Changes to an antibody Fv against UPF0145 protein CL443_05510

Target, UPF0145 protein CL443_05510 from Actinomycetota: MELFTIDNISGTPIGLVTGSTIKTKDIVKDIGAGLKGLVGGKLGSYEKLMEEARSEAIEKMISQAEAVGANAIVGVRFESTEVAAGAAEILAYGTAVKR

Starting Fv, numbered sequentially along each chain: VH: QVQLQQSGAELVKPGASVKLSCKASGYTFTDYTIYWVKQRPGQGLEWIGEIMPKYILANFNEKFKSKATLTVDKSSSTAYMQLSSLTSEDSAVYYCTRRGPGDYWGQGTLVTVSA VL: DIQMTQSPASLSVSVGETVTITCRASENIGFFFAWYQQKQGKSPQLLVYAASYLEDGVPSRFSGSGSGTQYSLKINSLQSEDFGSYYCQHRNVGTNTFGGGTKLEIK

Computed backbone of the complex, before any changes:
Amino acid sequence: MELFTIDNISGTPIGLVTGSTIKTKDIVKDIGAGLKGLVGGKLGSYEKLMEEARSEAIEKMISQAEAVGANAIVGVRFESTEVAAGAAEILAYGTAVKR
Amino acid sequence: QVQLQQSGAELVKPGASVKLSCKASGYTFTDYTIYWVKQRPGQGLEWIGEIMPKYILANFNEKFKSKATLTVDKSSSTAYMQLSSLTSEDSAVYYCTRRGPGDYWGQGTLVTVSA
Amino acid sequence: DIQMTQSPASLSVSVGETVTITCRASENIGFFFAWYQQKQGKSPQLLVYAASYLEDGVPSRFSGSGSGTQYSLKINSLQSEDFGSYYCQHRNVGTNTFGGGTKLEIK
């Protein structure tokens, strides 16, 4: 699966595909507690958690593109938003294309 | 030259188990989901479940969760489906197929459950 | 689970006729939809992916249409090689449902 941030490539445009991950209060609370204890050592754990969240969203988006017969996704973007008190969504989306 | 080669026909007794194989070639096995389909004689297609070889992660049709177990062997590029506690309702042709771009199906494996 | 209601269950037609097979989804499934042909004794073959796109090598007399919950497969100027069974499918991650099938018989 090839991913592009550009909005168009040669191929058949299939349609919107998405992948999301919701992070709950318990995960955010654990990160917050870690930051209070130590400065440099806790930033690495926070970075790793955020990398995992983005990768999970990407993998879900890729899996959806696979299900509709795509081999590329264009216009790939990420969004994060609070969906409820103590819960945030990380969303990946793009247009599935068959090249 | 993507190919899915399935194991040969099985004749088994009620209550036994059977393990069917689906050997993939012509592509990177871990890049694509394999899913399994049941077809009883003269009947339609039923989705059993899927397995993502990269993560060894399976999802099932609820109807088949207690019947089927899906596994892979990455080194041989082979997917397996084990059917347990066989009854006459399990007599069918079973297909493996690759999800993703293109259309690739195995030739099917006939399972006959006979007393 | 998503259910796919396919009609008709069987159809007997002559070569040269135009046929339409329909499929209704129990909820909105968008373009996560495909059509298959299965000839007797053979594996299913993909005809239409993403509701409306023909798979490579499929004759242009086949066409898929629809969105939301209503989908159709149309075969213009039926040929003798088109007899067999046809299935609709909802396909998405972790969810896959086939319609009950349509047996297309040549008169």
């Amino acid at each position: 699966m090839e991913l592009f941030t550009i909005d168009n490539i040669s191929g058949t445009p299939i349609g919107l595909v998405t992948g999301s991950t919701i992070k709950t209060k318990d995960i955010v609370k654990d990160i917050g507690a870690g930051l209070k204890g130590l400065v440099g050592g806790k930033l690495g754990s926070y970075e790793k958690l955020m990398e995992e969240a983005r990768s999970e969203a990407i993998e879900k988006m890729i899996s959806q593109a696979e299900a509709v017969g795509a081999n590329a996704i264009v216009g790939v973007r990420f969004e994060s938003t609070e969906v409820a008190a103590g819960a945030a969504e990380i969303l990946a989306y793009g247009t599935a294309v068959k090249r | 030259q993507v190919q899915l080669q399935q194991s040969g026909a099985e004749l088994v007794k009620p209550g036994a188990s059977v393990k069917l194989s689906c050997k993939a070639s012509g592509y990177t096995f871990t890049d694509y989901t394999i899913y399994w389909v049941k077809q009883r004689p003269g009947q339609g297609l039923e989705w059993i479940g899927e397995i993502m070889p990269k993560y060894i992660l399976a999802n099932f049709n609820e109807k088949f969760k207690s019947k089927a177990t899906l596994t892979v062997d990455k080194s041989s590029s082979t997917a397996y489906m084990q059917l347990s506690s066989l009854t006459s309702e399990d007599s069918a042709v079973y297909y493996c197929t690759r999800r993703g771009p293109g259309d690739y199906w195995g030739q099917g494996t006939l399972v006959t459950v006979s007393a | 689970d998503i259910q796919m209601t396919q009609s008709p269950a069987s159809l007997s037609v002559s070569v040269g006729e135009t046929v339409t097979i329909t499929c209704r989804a129990s909820e909105n499934i968008g373009f996560f939809f495909a059509w298959y042909q299965q000839k007797q004794g053979k594996s299913p073959q993909l005809l239409v992916y993403a509701a409306s796109y023909l798979e490579d090598g499929v004759p242009s007399r086949f066409s898929g249409s629809g969105s939301g919950t209503q989908y159709s497969l149309k075969i213009n100027s039926l040929q003798s090689e088109d007899f067999g069974s046809y299935y609709c499918q909802h396909r998405n991650v972790g969810t896959n449902t086939f319609g009950g099938g349509t047996k297309l018989e040549i008169k």

All structures and binding effects described here were computed, and none was measured.

1. VH P101W with VL F32W was predicted to be damaging relative to the starting design. VH Pro101 in CDR-H3 had rested against target Gly69, Ala70 and Asn71, and VL Phe32 in CDR-L1 against target Gln64 and Val68. The variant could not be placed reliably on the target. One or both tryptophans may have been too bulky, and neither was kept.

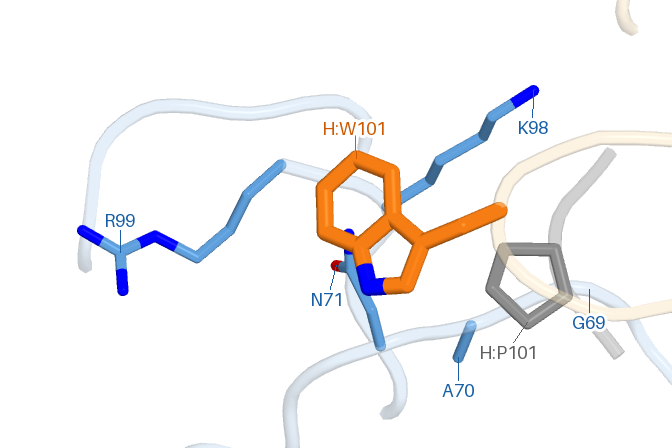
VH P101W, laid onto the earlier pose, near target Gly69, Ala70 and Asn71, with the old side chain gray, the new one orange and target residues blue. Only one of the repeated predictions is pictured each time, with dashes for its possible hydrogen bonds; the text follows the consensus of the predictions, so the two can differ.

2. VH M52R, in CDR-H2, was expected to help, and the variant became the best design so far. Methionine had only grazed target Ser63, whereas arginine formed salt bridges with target Glu59 and Glu66. These acids lay two turns apart on one helix face, a spacing that probably suited a long, positively charged side chain.

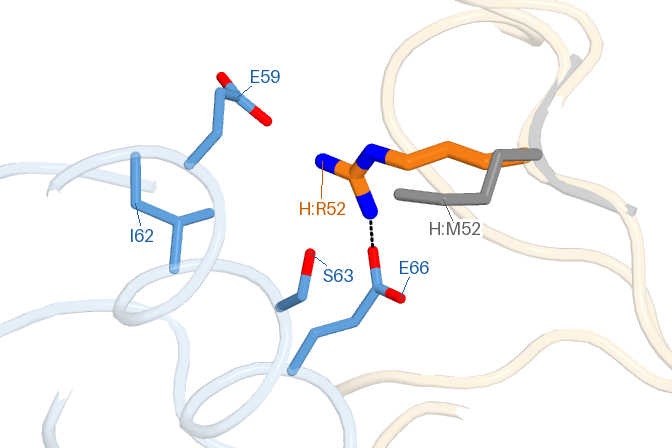
VH M52R beside target Glu59, Ile62, Ser63 and Glu66.

3. VL Y49V/Y53F was predicted to be advantageous, and both changes were carried forward. At framework position 49, valine lay against target Val68 and Gly69, whereas tyrosine had touched target Lys98. In CDR-L2, VL Phe53 gave up a hydrogen bond to the backbone of target Pro13, stayed on target Thr12 and reached Ile14. Better nonpolar packing may have outweighed the losses, which included hydrogen bonds from VH Tyr55 and Gly100, but neither change was tested alone.

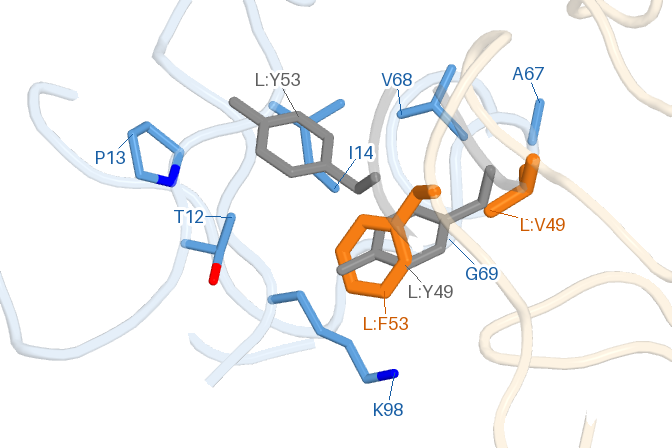
VL Y49V/Y53F with target Thr12, Pro13, Ile14, Val68, Gly69 and Lys98.

4. Combining VH Y32H with VL F32T was expected to hurt badly, and the pair was dropped. VH Tyr32 in CDR-H1 had leaned on target Glu66, which histidine scarcely reached. VL Thr32 kept only a faint touch on target Val68, where phenylalanine had covered both Gln64 and Val68. Lost packing at either site could explain the outcome.

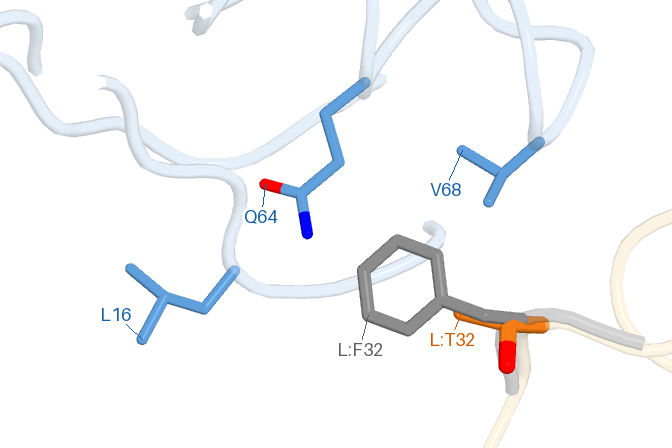
VL F32T near target Leu16, Gln64 and Val68.

5. VH R52S with VL R91T was predicted to be severely damaging and was not kept. VH Ser52 made no lasting contact, forfeiting the salt bridges to target Glu59 and Glu66 and a hydrogen bond to Ser63. In CDR-L3, VL Thr91 lost the hydrogen bond to the backbone of target Ala67. Gains elsewhere, including a salt bridge from VL Glu55 to target Lys98, apparently did not compensate for the shorter, uncharged side chains.

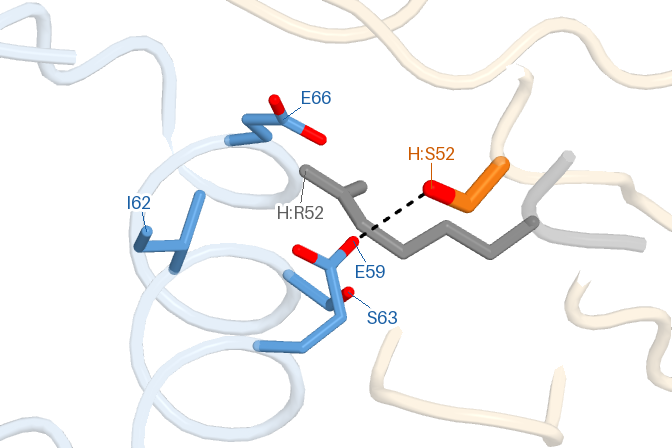
VH R52S facing target Glu59, Ile62, Ser63 and Glu66.

6. The CDR-H3 change VH R99E was expected to hurt, so arginine stayed. It had lain against target Glu66 and Ala67, and glutamate retained only the Ala67 contact. Although VH Gly100 regained a backbone hydrogen bond to target Glu66, a negative charge beside this acidic helix was probably unfavorable.

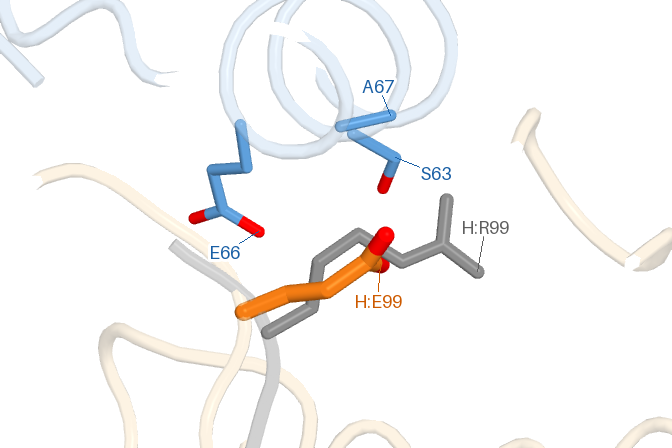
VH R99E next to target Ser63, Glu66 and Ala67.

7. VH L57W, in CDR-H2, was predicted to be advantageous and joined the best design so far. Leucine had hardly reached target Lys60, while tryptophan spread across target Glu56, Glu59 and Lys60. Charged side chains have nonpolar stems, and covering these with a broad ring likely more than repaid the lost packing of VH Lys54 on target Glu59.

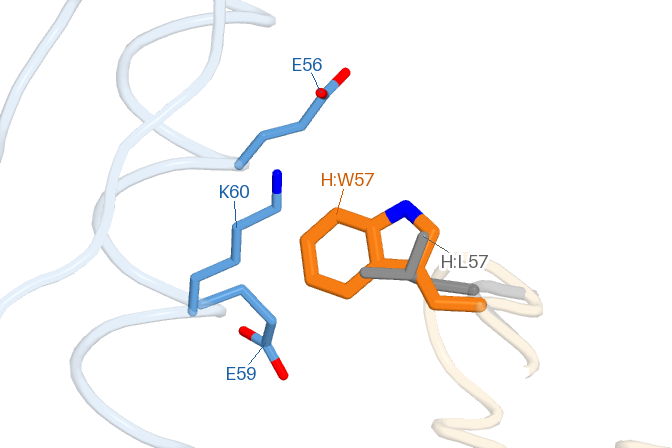
VH L57W with target Glu56, Glu59 and Lys60.

8. VH R52I was expected to hurt greatly and was discarded. Isoleucine still touched target Glu59 but could not form arginine's salt bridges to Glu59 and Glu66 or its hydrogen bond to Ser63. Nearby, VH Lys54 lost its salt bridge to target Glu59, and VH Trp57 came away from target Lys60. As a lone change, this suggested that nonpolar contact could not replace arginine's polar network.

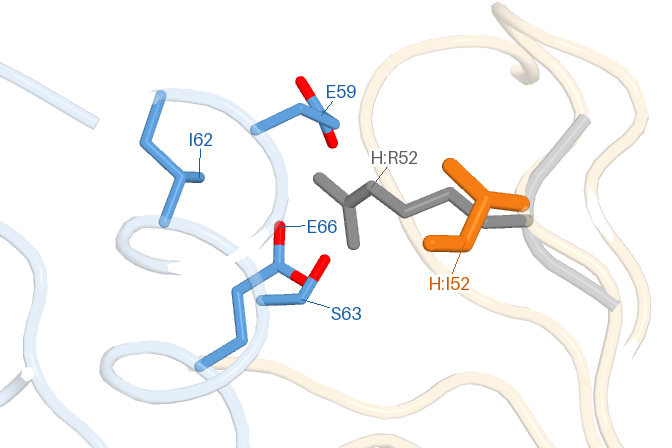
VH R52I alongside target Glu59, Ile62, Ser63 and Glu66.

9. In CDR-L2, VL A50S was predicted to be tolerated, with no clear gain, so alanine remained. Alanine had brushed target Ile14 and Val68, and serine added a hydrogen bond to the Val68 backbone. That bond may only have repaid the cost of removing water from the hydroxyl.

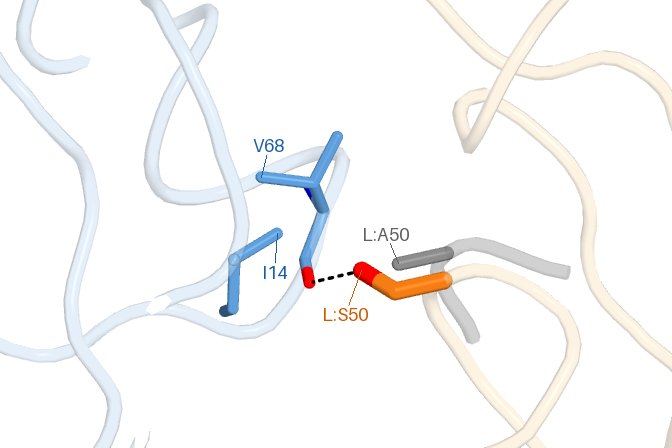
VL A50S near target Ile14 and Val68.

10. Reversing a charge with VL R91E was predicted to be damaging, and the change was set aside. Glutamate sat against target Ala67 but lacked arginine's hydrogen bond to its backbone. Extra packing by VH Arg99 and Pro101 did not rescue the variant. The missing bond, an added acid near target Glu66, or both may have been responsible.

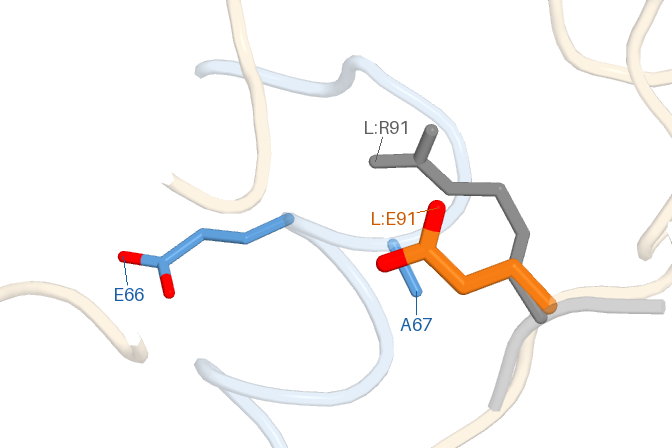
VL R91E beside target Glu66 and Ala67.

11. VL F32S was expected to hurt, and phenylalanine was retained. Serine lost the ring's contact with target Gln64 and only skimmed Val68. Among other shifts, VL Asn92 lost its hydrogen bond to target Gln64, and VL Val49 left target Val68. The site seemed to need more nonpolar surface than serine offered, consistent with the earlier threonine variant.

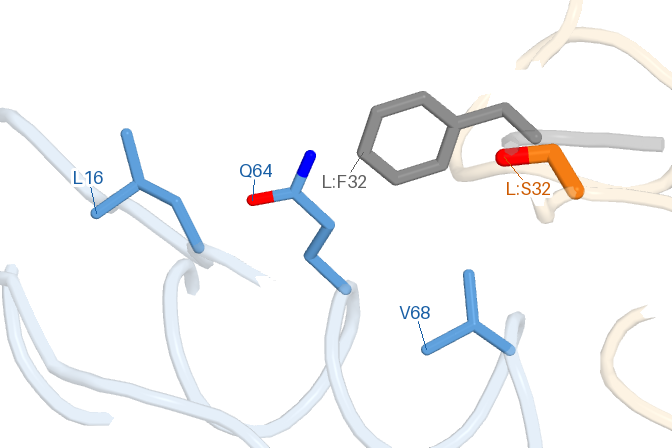
VL F32S with target Leu16, Gln64 and Val68.

12. VH D31E together with VL F53Y was predicted to be neutral, leaving the best design so far unchanged. In CDR-H1, VH Asp31 had made marginal contact with target Glu66, and the longer glutamate came close to the like charge of target Glu59. VL Tyr53 exchanged packing on target Ile14 for the hydrogen bond to the Pro13 backbone, and VL Asp56 gained a salt bridge to target Lys98. Repulsion and new bonds may have cancelled out.

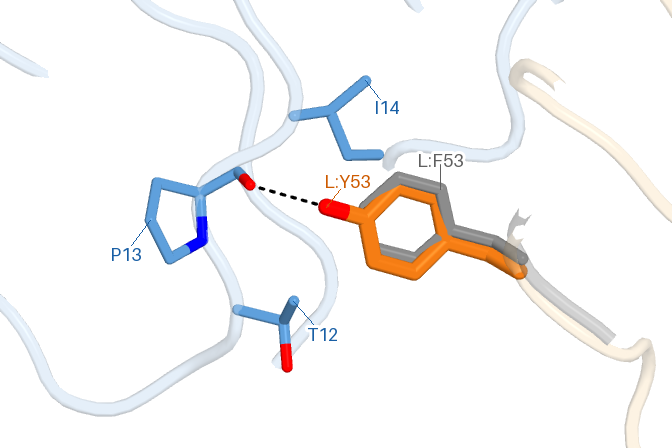
VL F53Y near target Thr12, Pro13 and Ile14.

13. VH Y55N, in CDR-H2, was expected neither to help nor to hurt and was not adopted. Tyrosine had covered target Glu56 and Glu59, whereas asparagine just grazed Glu59, and VH Arg52 lost its hydrogen bond to target Ser63. The contacts did not explain why these losses cost so little.

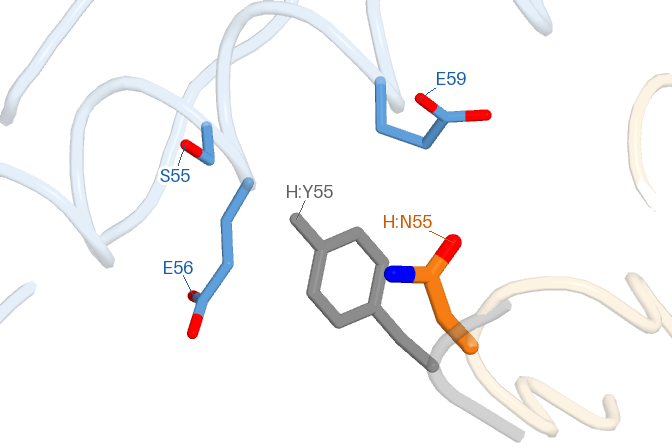
VH Y55N next to target Ser55, Glu56 and Glu59.

14. VL V49T/R91L was predicted to be tolerated but no better, and neither change was kept. VL Thr49 held on to target Val68 but not Gly69. VL Leu91 rested against target Ala67 without arginine's hydrogen bond to the backbone. VH Arg99 switched its own hydrogen bond from target Ser63 to that backbone, which may have covered the loss.

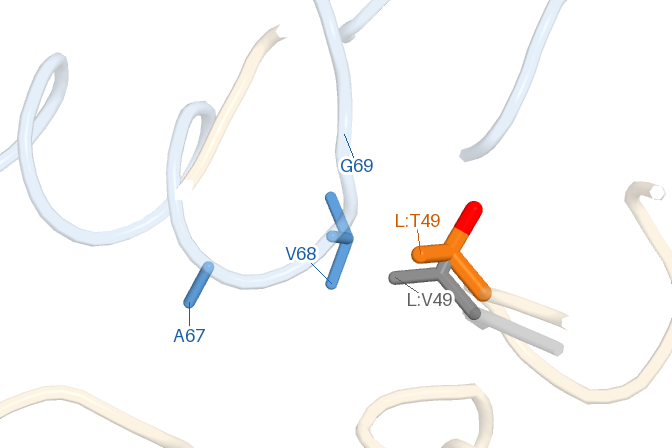
VL V49T beside target Ala67, Val68 and Gly69.

15. Pairing VH G102S with VL F53Y was predicted to be advantageous, and both were kept. Neither glycine nor serine at this CDR-H3 position made a lasting target contact. VL Tyr53 again traded target Ile14 for the hydrogen bond to the Pro13 backbone, while VH Pro101 gained packing on target Glu66 and VL Arg91 on target Ala67. Serine may have steadied the loop by limiting backbone freedom, but no variant isolated either change.

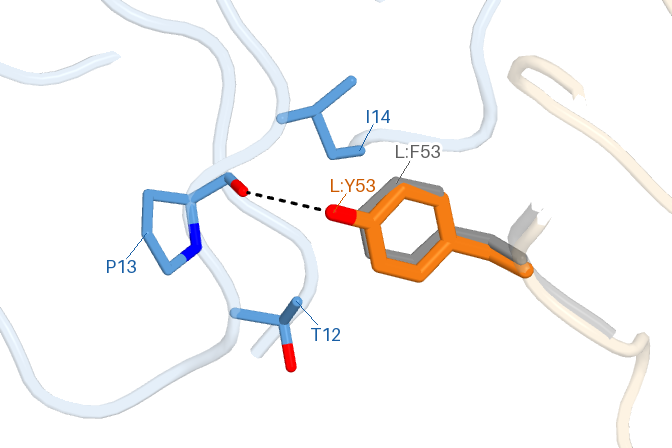
VL F53Y alongside target Thr12, Pro13 and Ile14.

Variant 15 was the best design overall and was predicted to be far better than the start. It carried VH M52R/L57W/G102S and VL Y49V, with VL position 53 back at its original tyrosine.

Final sequence: VH: QVQLQQSGAELVKPGASVKLSCKASGYTFTDYTIYWVKQRPGQGLEWIGEIRPKYIWANFNEKFKSKATLTVDKSSSTAYMQLSSLTSEDSAVYYCTRRGPSDYWGQGTLVTVSA VL: DIQMTQSPASLSVSVGETVTITCRASENIGFFFAWYQQKQGKSPQLLVVAASYLEDGVPSRFSGSGSGTQYSLKINSLQSEDFGSYYCQHRNVGTNTFGGGTKLEIK

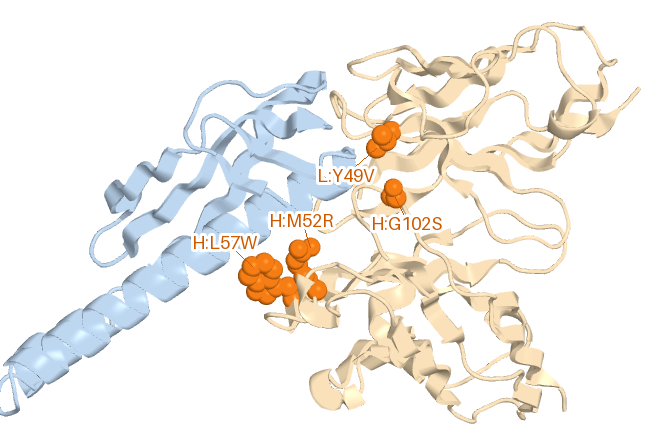
The final complex, with the target pale blue, the binder pale orange and the side chains of VH M52R/L57W/G102S and VL Y49V as orange spheres.

Along the target helix bearing Glu56, Glu59 and Glu66, the predictions favored positive charge and broad packing. The clearest preference was for arginine at VH 52, bridging target Glu59 and Glu66. A large aromatic at VH 57 was expected to help, and arginine was favored over glutamate at both VH 99 and VL 91, near target Ala67.

Around target Ile14, Gln64 and Val68, the predictions favored nonpolar side chains of fitting size, especially phenylalanine at VL 32. VL Phe31 also lay on this patch but was never varied. VL Val49, VL Tyr53 and VH Ser102 had support only from paired changes. There appeared to be latitude at VH 55 and VL 50, and VL 91 accepted leucine alongside VL Thr49.

The predictions argued against removing VH Arg52, placing acids at VH 99 or VL 91, and shrinking VL Phe32 to a small polar residue. They also disfavored introducing tryptophans at VH 101 and VL 32 together.